Edits to a minibinder against a bacterial MBL fold metallo-hydrolase

A loop tryptophan marked the binding site on the target, an MBL fold metallo-hydrolase from Bacilli, beside strands rich in aromatic and aliphatic side chains. The starting design was a three-helix minibinder of 91 residues. None of the binders was made or assayed, and all structures and binding effects are computed predictions.

Target sequence (possibly one domain of the protein): IGGSNQVEAPYFIHENDVAALKHKISVQKQFSNRVMLDKDLEVIPAPGHTPGTTLFLWDDGHHRYLFTGDFICFEGKRWRTVILGSSDREKSIQSLEMVKELDLDVLVPWVTIKDEPLVYFVENEYEKREQIQNIIDRVREGENS

Starting binder: HNNMSKKEKKKEKEAKKLRKRFDKLVKKGEKLYEKYGKEGIDPQDYGSSVLKLQNVLKLFKDGKGKEAFKDEKERKEFIKKFEKVIDKLLN

Computed backbone of the complex, before any changes:
């Protein structure tokens, strides 16, 4: 059961199918530091939507791409998040605050709503901060996006 | 008639392949968790995240998002670089 954030998942894996793959309760997760796998790839914990929501920040030599999954995706001209009944709103806000401070050029979700981009080039720092702050404000007011 | 249709049989086969890929990725995540300890990534979260990222790669290969690139050469170069990112996550 997907709830209100049931968007079209990448065409062979649905969010609920991924969740069903897990066999054991994860070790009690603490906030983890960001992990550099190489000079150009960072693995970033961003709990909230799920406890294990993970982002990837990749510098390809020209742009810094943030692979956001369904942590940030697009709905019309607005950026949005995904809050499930099981999500942690406070942690989602904390993770969004962290992303607001990241040096990034491009957002790449893996869940697209009809006609929304898979690759979005951020216009400038003000757009990033404003759009993310708007998500934070909506989540604080009890919205799920 | 409703035998186990080609669609149902194909879906079952794809589910088994997905399970095997996930389990393999979890093992890789376990190595990262051991290396970084409490400050690392939960192995199952690593596995699911990489699997979702592989979905994104396939979407690019299938032509999604191609309008973000100047031309086909730039898109193919991006895809090659992205494949290397996936390889780093797998190994």

Each variant was built on the current lead, initially the starting design, and compared with it. Edited positions all belong to the binder.

1. The first variant combined F to L at position 22, E to K at position 39 and Q to D at position 44. F22 had packed on target L21 and K22, E39 had hydrogen-bonded to target N33, and Q44 to the backbone of target H23 and K24. Predicted affinity fell, and the edits were dropped. The binder shifted and none of the new residues held a steady contact, so lost packing and hydrogen bonds may both have contributed.

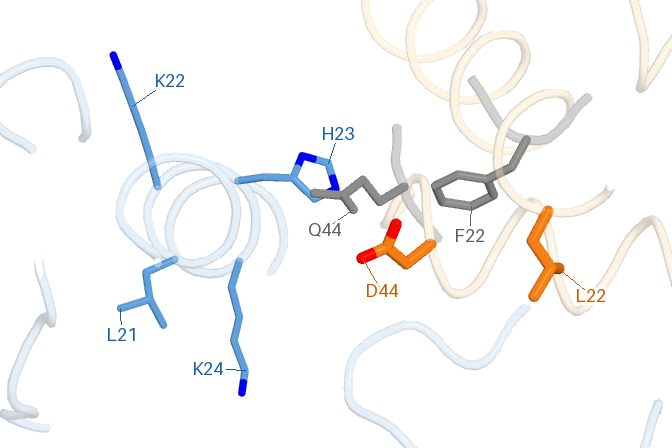
Q to D at position 44 and F to L at position 22 near target L21 to K24, with old side chains gray, new ones orange and target residues blue. Only one of the repeated predictions is pictured each time, with dashes for its possible hydrogen bonds; a bond that most other predictions lack is treated as absent in the text.

2. Y to L at position 36 was paired with Q to E at position 44, replacing residues that touched target V35 and target K22 to K24, respectively. Predicted binding was stronger, and this became the current lead. In a shifted pose, L36 still packed on V35, while E44 had no steady partner. The contacts did not explain the gain.

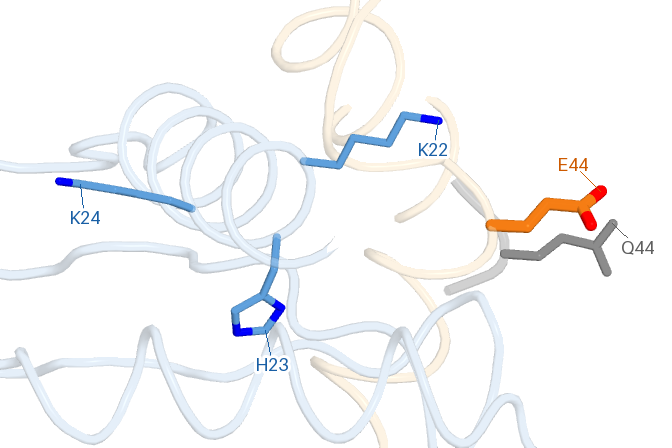
Q to E at position 44, with target K22, H23 and K24.

3. F to L at position 60 altered a second-helix residue lying against target V108, L118 and V119. Predicted affinity was essentially unchanged, and the current lead stayed. L60 reached only L118, which binder V56 now touched too. A smaller hydrophobic side chain appeared sufficient here.

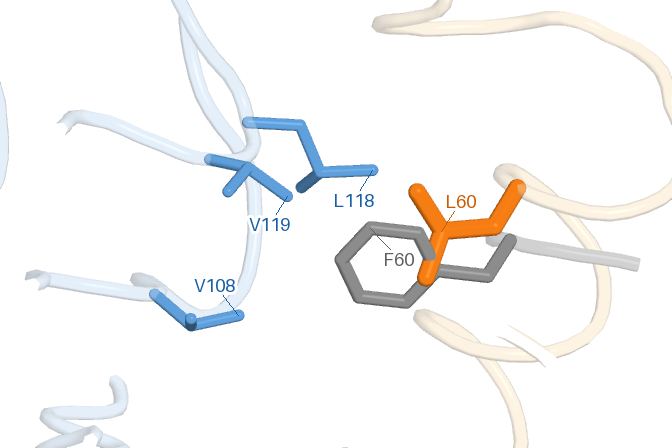
F to L at position 60, with target V108, L118 and V119.

4. D to Q at position 45 came with K to M at position 81. D45 had rested on target G52, while K81 had packed on target W58 and hydrogen-bonded to the backbone of target D60. Predicted binding weakened, and neither edit was kept. Q45 still met G52, and M81 touched W58 and D60 without the hydrogen bond. Losing the lysine's amino group beside an acidic residue was one possible cost.

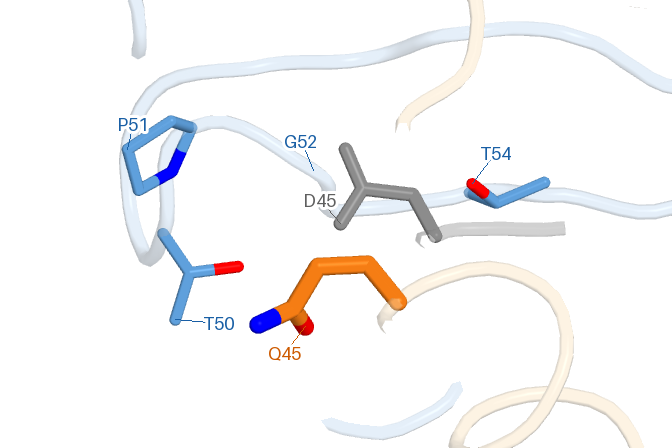
D to Q at position 45, with target T50, P51, G52 and T54.

5. L to F at position 32 and V to F at position 56 replaced residues packing on target V35 and on target F67 and W110, respectively. The pair lowered predicted affinity and was discarded. The binder moved, its F32 adding target L37 and its F56 keeping W110 but losing F67. The rings may have been too bulky for the earlier fit.

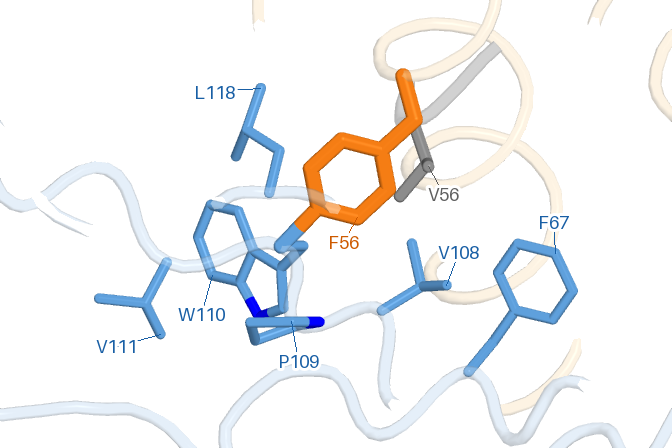
V to F at position 56, with target F67, W110 and neighbors.

6. This variant carried G to H at position 40, K to S at position 81 and F to W at position 82. G40 had grazed target N33 and P45, K81 had engaged target W58 and D60, and F82 had packed on target F67. Predicted binding was much weaker, so the current lead stood. H40 found no steady partner, S81 kept only W58, and W82 reached F67 and target V108. A less flexible loop, the lost hydrogen bond or crowding by tryptophan could each have been responsible.

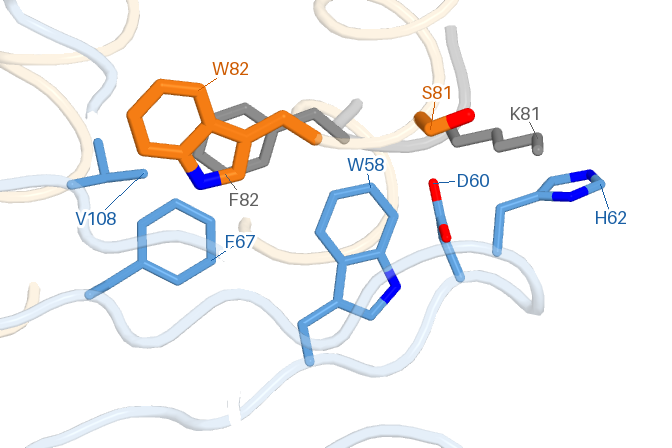
F to W at position 82 and K to S at position 81, with target W58, D60, F67 and V108.

7. V to I at position 56 and F to V at position 82 changed two residues that shared target F67, with V56 also touching target W110. Predicted affinity fell sharply, and both were rejected. I56 lay on target P109 and W110, V82 still touched F67, and the shifted binder lost packing between its L53 and target F56. Valine probably filled the phenylalanine's space poorly, although its effect was not isolated.

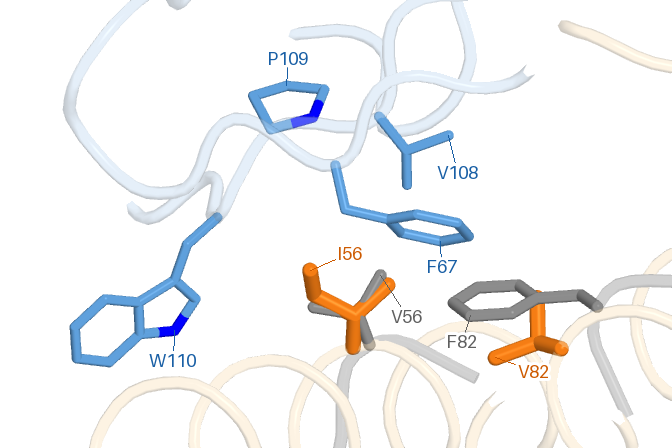
V to I at position 56 and F to V at position 82, with target F67 and V108 to W110, the old binder laid onto the new pose.

8. D to Y at position 45, which contacted target G52, was combined with F to I at position 82, which contacted target F67. The result was weaker predicted binding, and the variant was set aside. Y45 spread over target T50, P51 and G52, and I82 retained F67. However, binder V56 lost F67 and binder F78 lost target W58, suggesting looser hydrophobic packing.

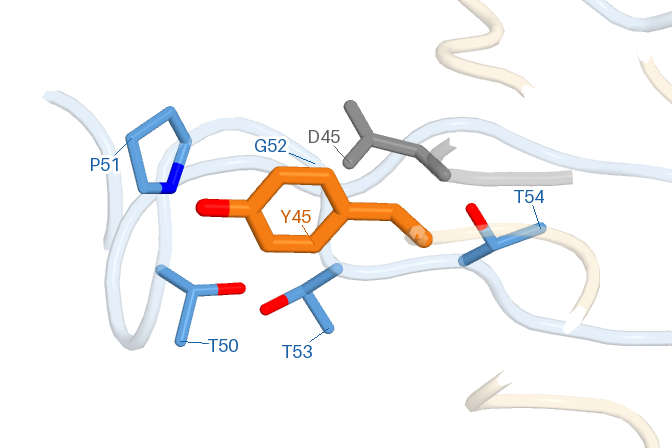
D to Y at position 45, with target T50 to T54.

9. L to M at position 53 changed a residue seated on target F56 and F67. Predicted affinity declined, and leucine was retained. M53 touched both rings, but binder V56 lost F67. Branched leucine may have fitted this aromatic surface better than the more flexible methionine.

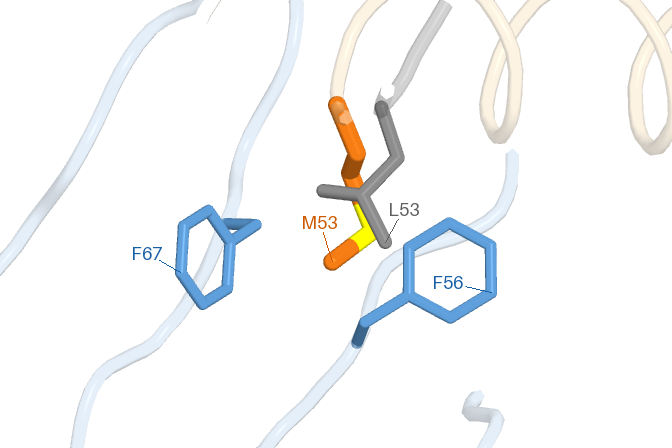
L to M at position 53, with target F56 and F67.

10. D to Y at position 45, beside target G52, was joined by F to G at position 60, against target V108, L118 and V119. Predicted binding was far weaker, and the current lead remained. The complex could not be modelled reliably, leaving the new contacts unknown. Glycine would remove the hydrophobic side chain and could destabilize the second helix.

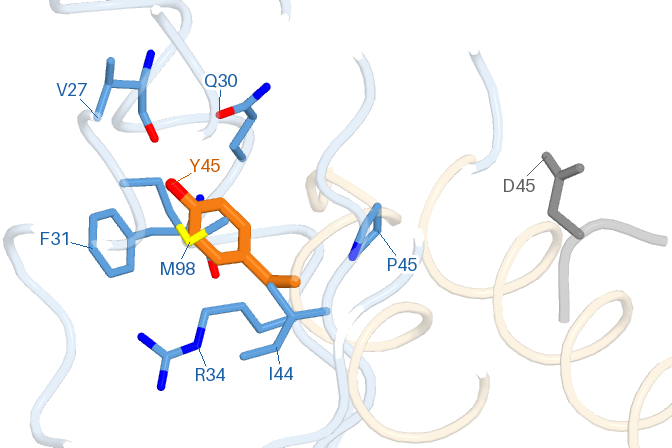
D to Y at position 45, with target V27, F31, R34 and P45, the variant laid onto the earlier design's pose.

11. D to Y at position 45, where aspartate touched target G52, was next made alone. Predicted affinity rose, giving a new current lead. Y45 covered target T50, P51 and G52, a loop whose proline and glycine plausibly offered a good seat for a flat ring. By comparison, the losses in variants 8 and 10 pointed to isoleucine at position 82 and glycine at position 60.

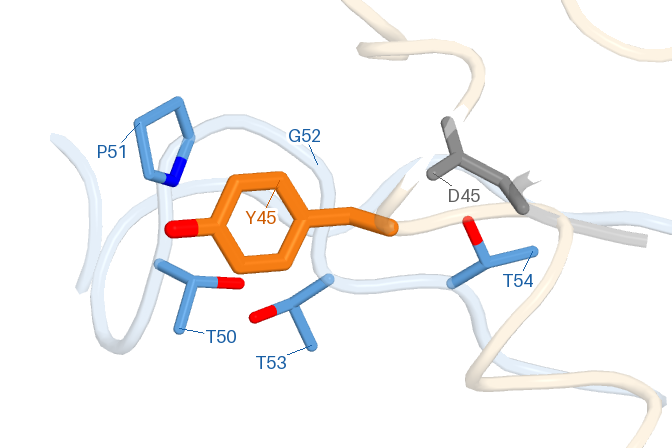
D to Y at position 45, with target T50 to T54.

12. G to L at position 47, N to S at position 55 and F to L at position 60 were introduced together. G47 had lacked a steady contact, N55 had brushed target W110, and F60 had packed on target V108, L118 and V119. Predicted binding was much stronger, and all three entered the current lead. L47 packed on target L21, S55 remained marginal, and L60 touched L118. In the shifted pose, binder Y33 gained target I25 and binder E39 formed hydrogen bonds with target N33. Leucine at position 47 may have added hydrophobic contact and steadied the helix, but no variant isolated it.

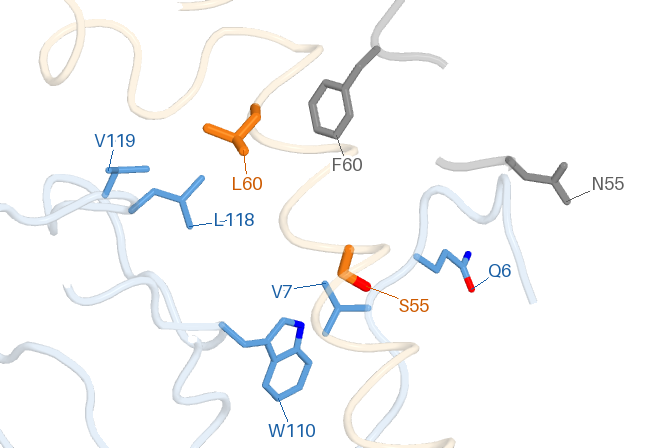
F to L at position 60 and N to S at position 55, with target W110, L118 and V119, the old binder laid onto the new pose.

13. Y to R at position 33 and L to Y at position 60 replaced residues packing on target L21 and I25 and on target L118, respectively. Predicted affinity dropped steeply, and the edits were abandoned. Y60 hydrogen-bonded to the backbone of target L118 and V119, but R33 made no steady contact, and the displaced binder lost hydrogen bonds to target S32 and N33. Arginine probably suited the aliphatic patch poorly, though Y60 may also have moved the binder.

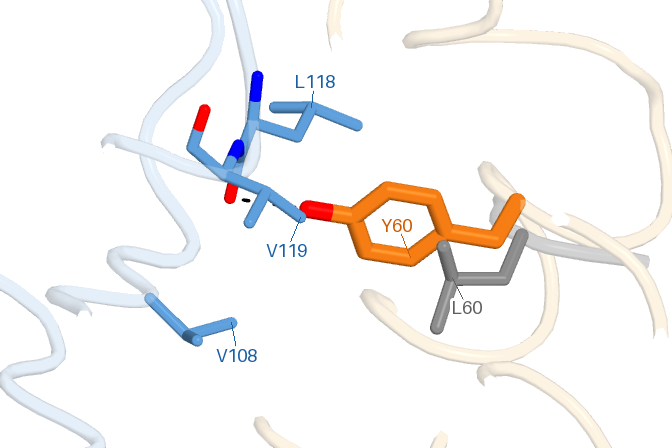
L to Y at position 60, with target V108, L118 and V119.

14. L to P at position 36 and A to L at position 68 altered contacts with target V35 and V119, respectively. The variant had far weaker predicted binding and was not pursued. No reliable pose emerged. Proline may have disrupted the first helix, or leucine may have overfilled the space beside V119.

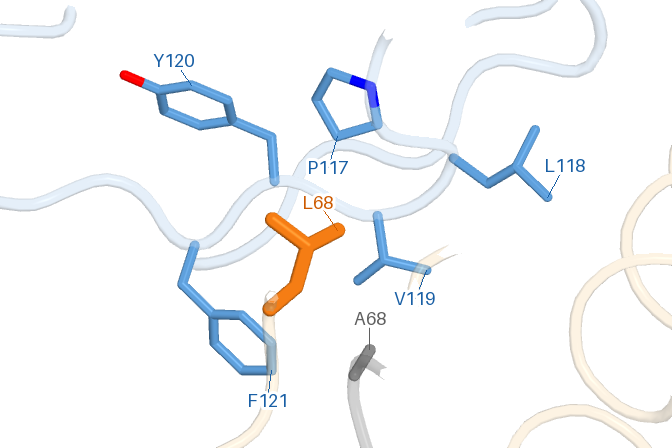
A to L at position 68, with target P117 to F121.

15. G to Y at position 37 replaced a first-helix glycine whose backbone hydrogen-bonded to that of target Q28. A large fall in predicted affinity followed, and glycine stayed. Y37 packed on target V27 and F31, but binder L36 lost target V35 and binder E39 lost its hydrogen bonds to target N33. The ring likely prevented the close approach that glycine allowed.

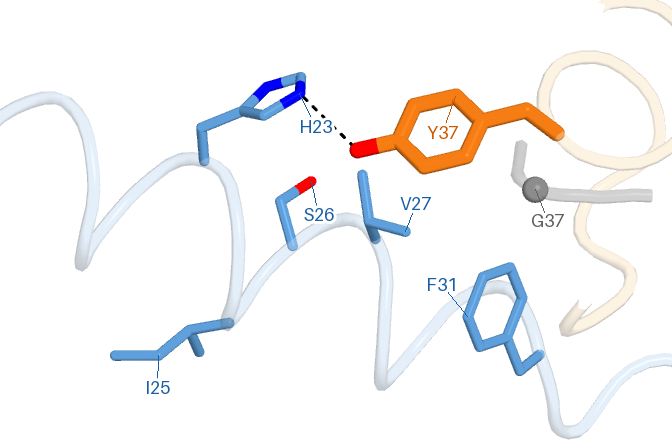
G to Y at position 37, with target I25, S26, V27 and F31.

16. E to D at position 44 accompanied K to L at position 81 and K to R at position 88. E44 had skimmed target V18. K81 had packed on target W58 and formed a salt bridge with target D60, while K88 had paired with target D38 and D40 and packed on target L41. Predicted binding weakened greatly, leaving the current lead in place. D44 touched target K22, L81 kept only W58, and R88 kept its salt bridges but not L41. The lost charge pair and a shift that broke hydrogen bonds to target N33 were plausible causes.

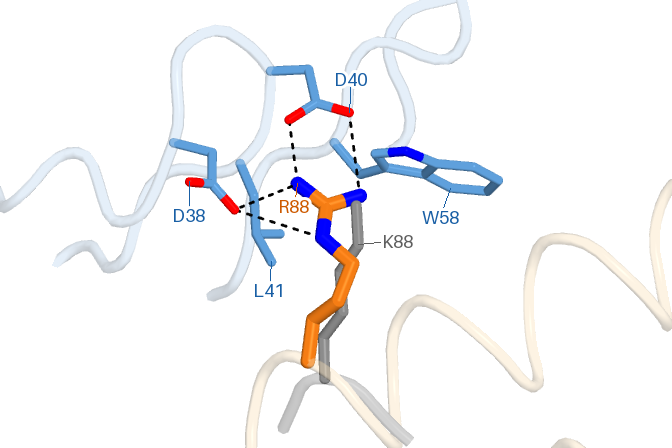
K to R at position 88, with target D38, D40, L41 and W58.

Variant 12 was the best overall, with a confidently modelled interface and much stronger predicted binding than the start. It carried L36, E44, Y45, L47, S55 and L60.

Final binder: HNNMSKKEKKKEKEAKKLRKRFDKLVKKGEKLYEKLGKEGIDPEYYLSSVLKLQSVLKLLKDGKGKEAFKDEKERKEFIKKFEKVIDKLLN

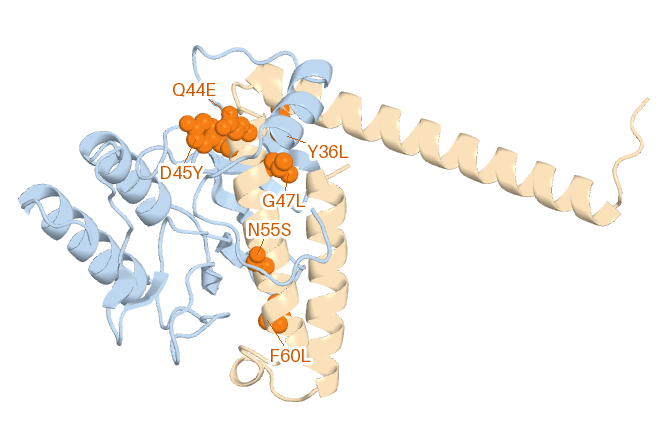
The final complex, with the target pale blue, the binder pale orange and side chains differing from the start as orange spheres.

The predictions favored closely fitted hydrophobic side chains at the center: binder L53 and F82 on target F67, binder V56 on target W110, and leucine or phenylalanine at position 60 on target L118. They also favored tyrosine at position 45 on the target's T50 to G52 loop. The best design covered target L21 with binder Y33 and L47, and paired binder K81 and K88 with target D60, D38 and D40, although these roles were not tested singly. Glycine at position 37 appeared to leave room for the hydrogen bonds from binder E39 to target N33.

The clearest changes to avoid were bulk at position 37, methionine at 53, glycine at 60 and isoleucine at 82. Larger residues at 56, proline at 36 and uncharged residues at 81 also accompanied weaker predicted binding, but only in combination with other edits.